Interviewer: How does a binder cover a patch of methionine, leucine and aromatic side chains while accommodating the charges around it? That is the problem on this XRE family transcriptional regulator from Paracoccaceae.

The target: MSRANGFDRAGRGRGAASARRVTVAPVITRHAATVFWADLVARRCASREECAVVFAVTFQTACNWFDGFSCPTGDKMLMAMRMWPEEFAE

The starting minibinder, our first template: MSILEEFAEEIERAEERGNPELADFIALTFLYYQAARRVPGGASRRVAREALEALDELEEEFREENADDDDALEEAEYVFRFMRRLLRRLA

This is the structural model for those sequences.
Amino acid sequence: MSRANGFDRAGRGRGAASARRVTVAPVITRHAATVFWADLVARRCASREECAVVFAVTFQTACNWFDGFSCPTGDKMLMAMRMWPEEFAE
Amino acid sequence: MSILEEFAEEIERAEERGNPELADFIALTFLYYQAARRVPGGASRRVAREALEALDELEEEFREENADDDDALEEAEYVFRFMRRLLRRLA
């Protein structure tokens, strides 16, 4: 009798496995990306509180962005691309 | 269509198709692309080559987790090829 086992797919939550693979990219790459995002939100939002309202995220998420701790999810990146396309121009 | 518009369209498409993991990956790759363009020459090429290696690993994992979803695999293949092409220009 074979065992039905879904454990092989454990950890497949939204972005968890992808973020882990991308976040193990070399330190320079990850740091440069979080710094770019932190700088962008700090220039475009007057405060962490305003950032949280603008992106409809928690205050803690906005703080993590300002402090260079994390990158946005795809839906939040899309919001920035639409609101401030000039920030990404060549 | 500009590079920005292509990335944004692919993020939006992935979200609309119920593939937010792909959308998150596209967004992260776009940030790596932006960051790589802004570091000094030799470091930029190193960042791009390392990002290309990470893409290979993520694509392999994505294919494995979505083996039974041909539409998701086809979308991801196109997107990974597009992103890899851009990073190769920097490498």

Designer: Its first two helices cover that patch, and the third lies alongside. Every structure and binding effect here is computed, not measured.

Interviewer: What do P20Q and A23R do in the binder's second helix?

Designer: Predicted affinity falls sharply. P20 rested against target R14, whereas glutamine finds no steady partner. Position 23 goes from grazing target G74 to grazing D75, and the binder shifts. Proline's rigidity may have helped seat it.

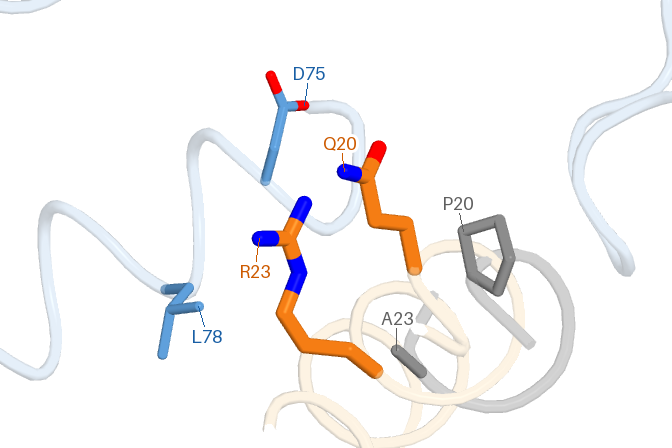
A23R and P20Q near target D75 and L78, with old side chains gray, new ones orange and target residues blue. The close-ups each come from a single predicted structure, whose polar contacts are dashed; some don't hold up in repeat predictions, and the text doesn't count them.

Interviewer: And F7Y in the first helix, with R37K in the second?

Designer: This mutant's predicted affinity falls. Either ring only brushes target M81. Lysine keeps arginine's contact with target E90, adding a salt bridge there and a hydrogen bond to A89's backbone, so the local contacts don't explain the drop.

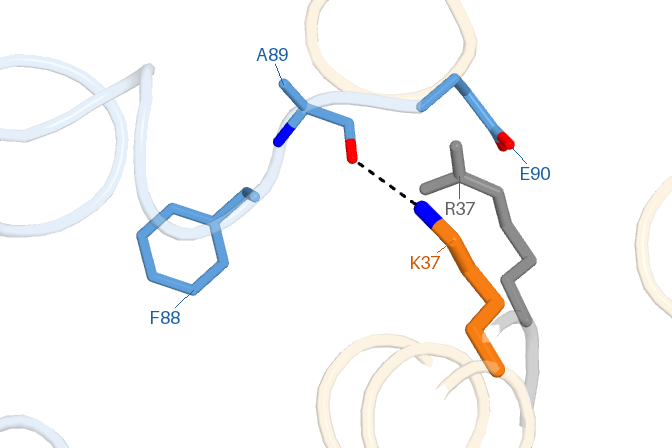
R37K beside target F88, A89 and E90.

Interviewer: What about A23Q, with E65Y in the third helix?

Designer: Predicted affinity falls steeply. Glutamine sits more firmly against target G74, and the previously unengaged position 65 now skims target A17. However, binder E12 and E15 lose contacts. Both larger replacements for A23 accompany those losses, suggesting limited room.

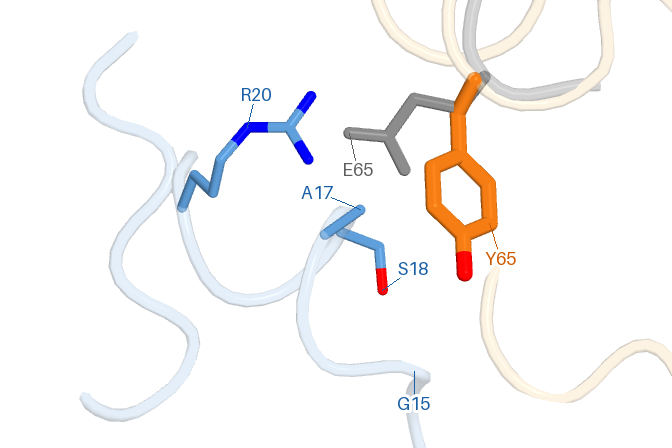
E65Y near target G15, A17, S18 and R20.

Interviewer: Suppose Q34F in the second helix joins V47L in the third?

Designer: There is a large fall in predicted affinity. Phenylalanine still meets target F36 and F88 but cannot make glutamine's hydrogen bond to F88's backbone. Position 47 trades target T29 for A32 as the binder moves. Either mutation could be responsible.

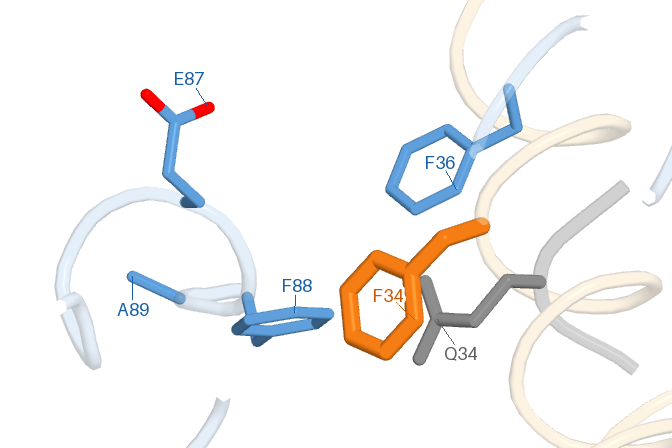
Q34F beside target F36, E87, F88 and A89.

Interviewer: How about F25H in the second helix and E61K in the third?

Designer: Predicted affinity is essentially unchanged. Neither residue at 25 steadily touches the target. The charge reversal removes E61's salt bridge with target R21, which therefore looks dispensable.

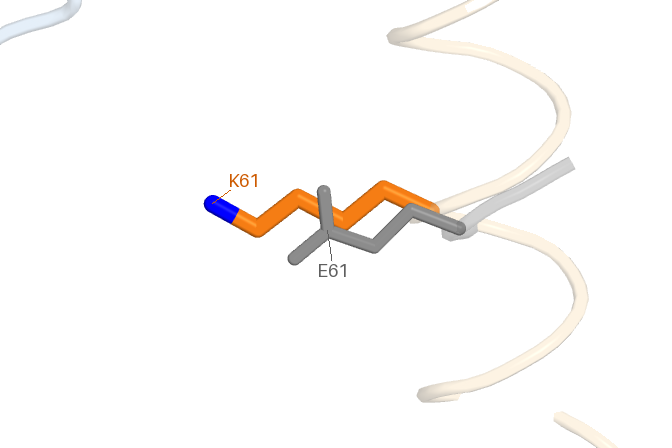
E61K, with no target residue close enough to draw.

Interviewer: And Q34L with E65S?

Designer: Predicted affinity falls. Leucine preserves the contacts with target F36 and F88 but loses the backbone hydrogen bond, while position 65 stays unengaged. A purely greasy side chain may leave that backbone unsatisfied.

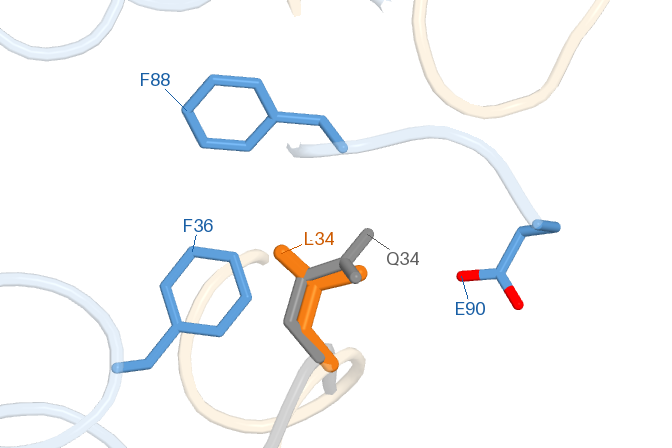
Q34L beside target F36, F88 and E90.

Interviewer: What happens with F30L and R37Y, both in the second helix?

Designer: The pair makes predicted affinity fall. Leucine retains phenylalanine's target partners, M77, M81 and F88, while position 37 swaps E90 for A89. The binder shifts, and its L4 and I11 leave M81. Perhaps the larger ring supports that hydrophobic cluster.

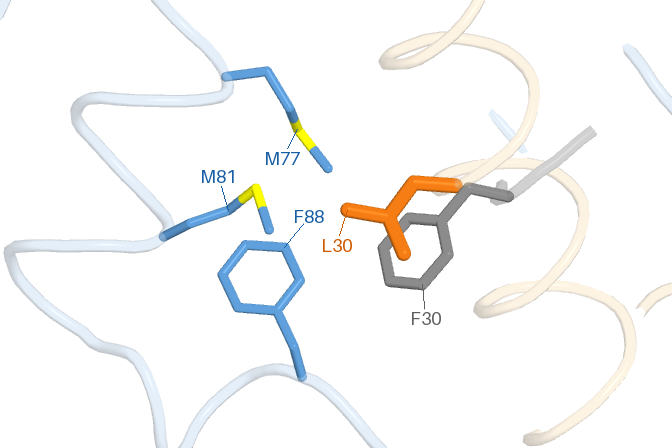
F30L against target M77, M81 and F88.

Interviewer: And I3L in the first helix, with Y32F in the second?

Designer: Predicted affinity falls. Position 3 just grazes target E90 either way. Without its hydroxyl, the ring at 32 keeps target T29 but loses A33, and the binder moves. The hydroxyl may help orient it.

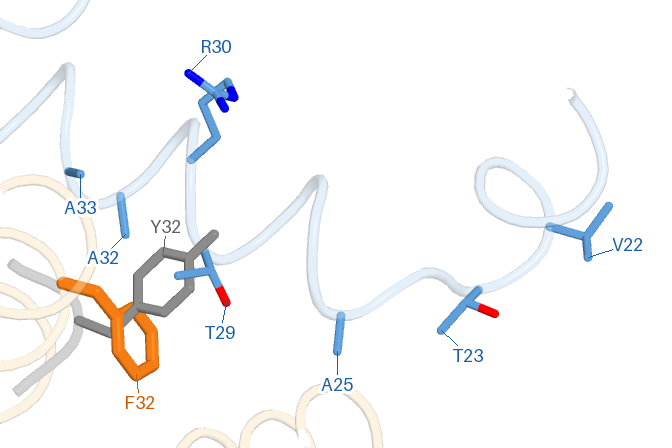
Y32F among target residues including T29, A32 and A33.

Interviewer: What about A8R in the first helix and E64D in the third?

Designer: A sharp fall in predicted affinity follows. Alanine lightly touched target L78, M81 and R82; arginine leans on M81 and the binder shifts. Position 64 has no steady contact before or after, so I suspect crowding at 8.

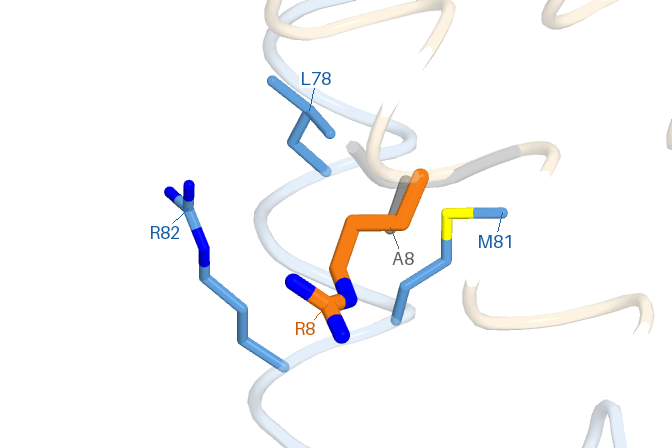
A8R near target L78, M81 and R82.

Interviewer: Then A8L, with E50P in the third helix?

Designer: Predicted affinity falls a long way. Leucine also presses against target M81, and in the altered pose binder E12 loses target L78 and R82. Proline gives up E50's contact with target P26 and may disrupt its helix, so the cause is ambiguous.

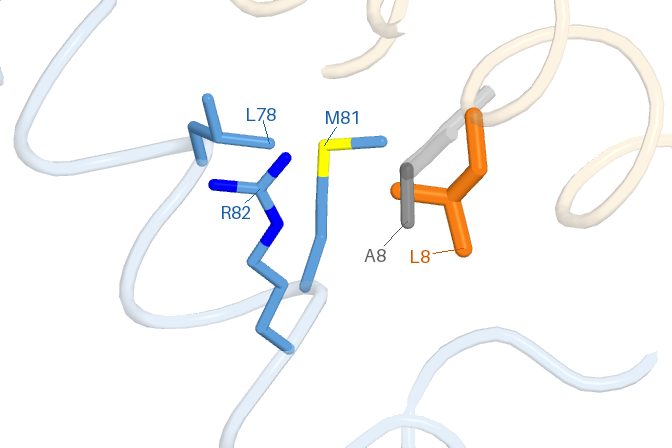
A8L near target L78, M81 and R82.

Interviewer: How does E12V in the first helix fare with Q34Y?

Designer: Predicted affinity falls heavily. Valine keeps target L78 but forfeits the salt bridge to R82. Tyrosine retains glutamine's contacts, including the hydrogen bond to target F88. That bond alone is evidently no guarantee; the missing charge or added bulk could matter.

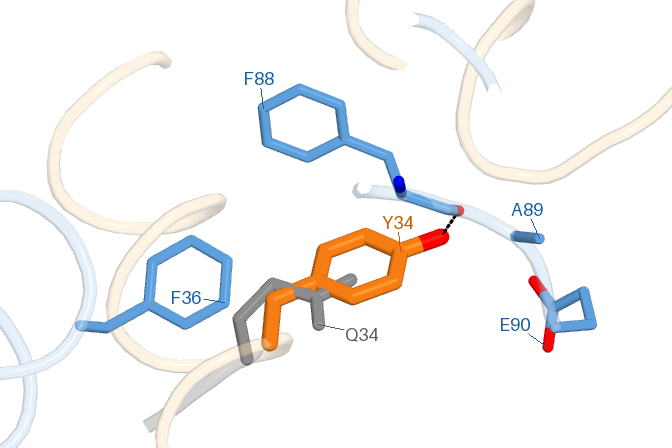
Q34Y beside target F36, F88, A89 and E90.

Interviewer: And I3V with F25Y?

Designer: Predicted affinity rises, and this mutant becomes the template. Position 3 still only brushes target E90, and 25 still lacks a steady partner, so neither explains the gain directly. Binder L31 picks up target W37, but that also happens in mutants that fare worse.

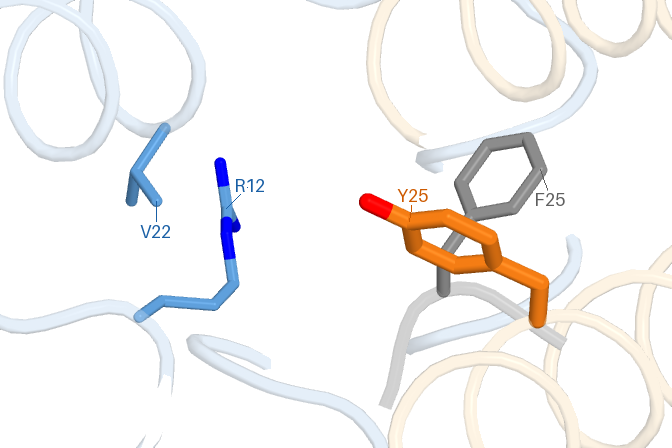
F25Y with target R12 and V22.

Interviewer: On that template, what about A8S, with A51E in the third helix?

Designer: Predicted affinity falls sharply. Serine turns alanine's light touch on target M81 into closer contact. Position 51 goes from skimming target T29 to hydrogen bonding with it, but the binder shifts and its V47 and E50 lose their bonds to T29. The new bond may simply displace existing ones.

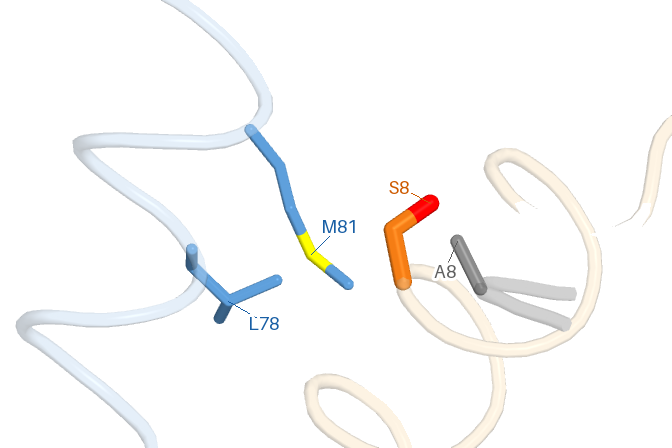
A8S beside target L78 and M81.

Interviewer: And V47L with E50L?

Designer: Predicted affinity rises, so both mutations join the template. Position 47 keeps touching target T29 and adds A32, while 50 keeps I28 and adds A25. Both surrender their hydrogen bonds. In the new pose, binder E53 reaches target A25, and E57 reaches T23 and P26. Leucines plausibly suit this largely nonpolar stretch, though neither is tested alone.

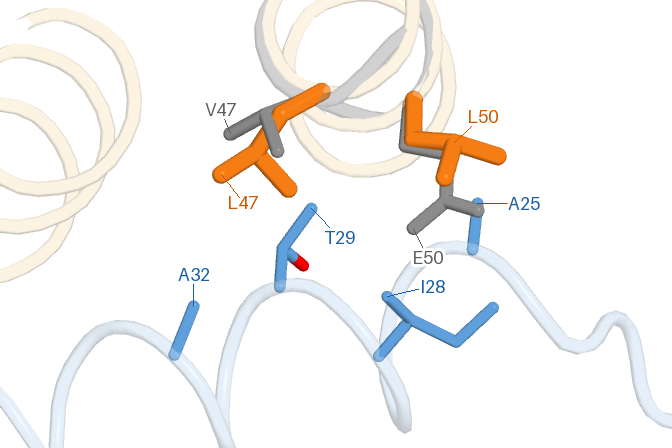
V47L and E50L against target A25, I28, T29 and A32.

Interviewer: What about L4P in the first helix, with L50E?

Designer: Predicted affinity holds about level, and the template stays. Proline abandons target M81, P85 and F88 for E90. Glutamate loses L50's hold on target A25 and only grazes I28 and T29. The contacts don't explain why these losses are tolerated.

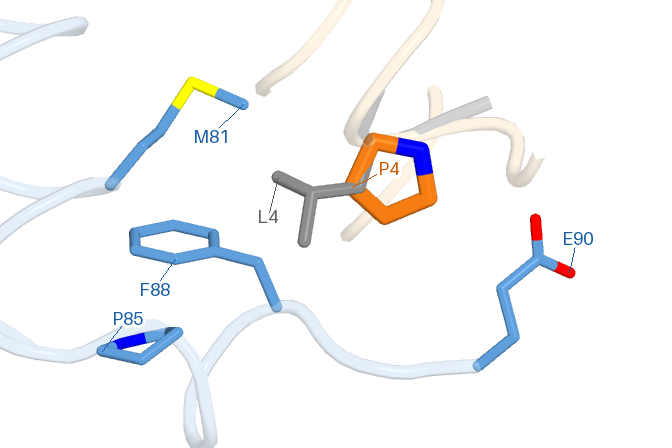
L4P near target M81, P85, F88 and E90.

Interviewer: And D24L in the second helix, with E65F?

Designer: Predicted affinity falls steeply. Aspartate touched target T73 and hydrogen bonded to G74's backbone. Leucine cannot make that bond and meets target R30 instead as the binder moves. Position 65 loses only a faint contact with target R3, so D24 is the likelier cause.

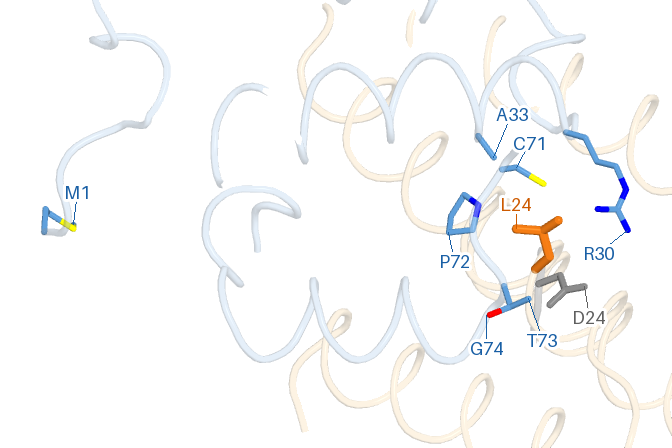
D24L among target residues including R30, T73 and G74.

Interviewer: Which design comes out best?

Designer: The one carrying I3V, F25Y, V47L and E50L. Its predicted affinity is far above the start's, and its modelled interface is confident.

Its sequence: MSVLEEFAEEIERAEERGNPELADYIALTFLYYQAARRVPGGASRRLARLALEALDELEEEFREENADDDDALEEAEYVFRFMRRLLRRLA

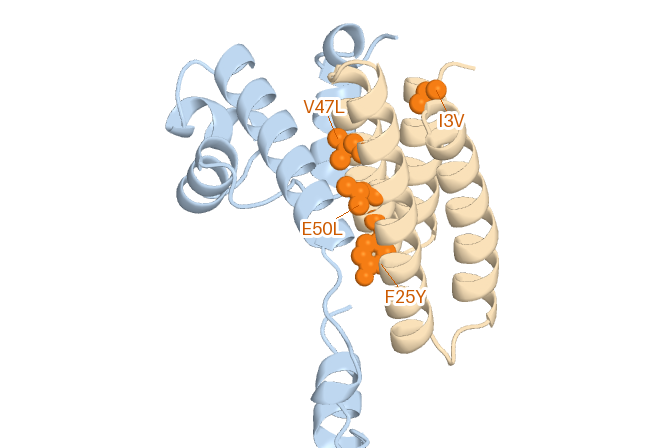
The final complex, target pale blue and binder pale orange, with changed side chains as orange spheres.

Interviewer: So what does this target want?

Designer: The predictions favor a hydrophobic center, with binder I11, A27, F30 and L31 around target M77 and L31 also reaching F36 and W37. They favor leucines at binder 47 and 50 against the target helix spanning A25 to A32, although L50, like L4, may be dispensable.

Around that center, they favor keeping binder D24 and Q34 for hydrogen bonds to the target backbone, E12 for its salt bridge to target R82, and Y32 against target T29 and A33. Avoid enlarging binder A8 or A23, putting purely nonpolar residues at 12, 24 or 34, or assuming an extra polar contact will help. Since the mutations come in pairs, each single-position preference remains an inference.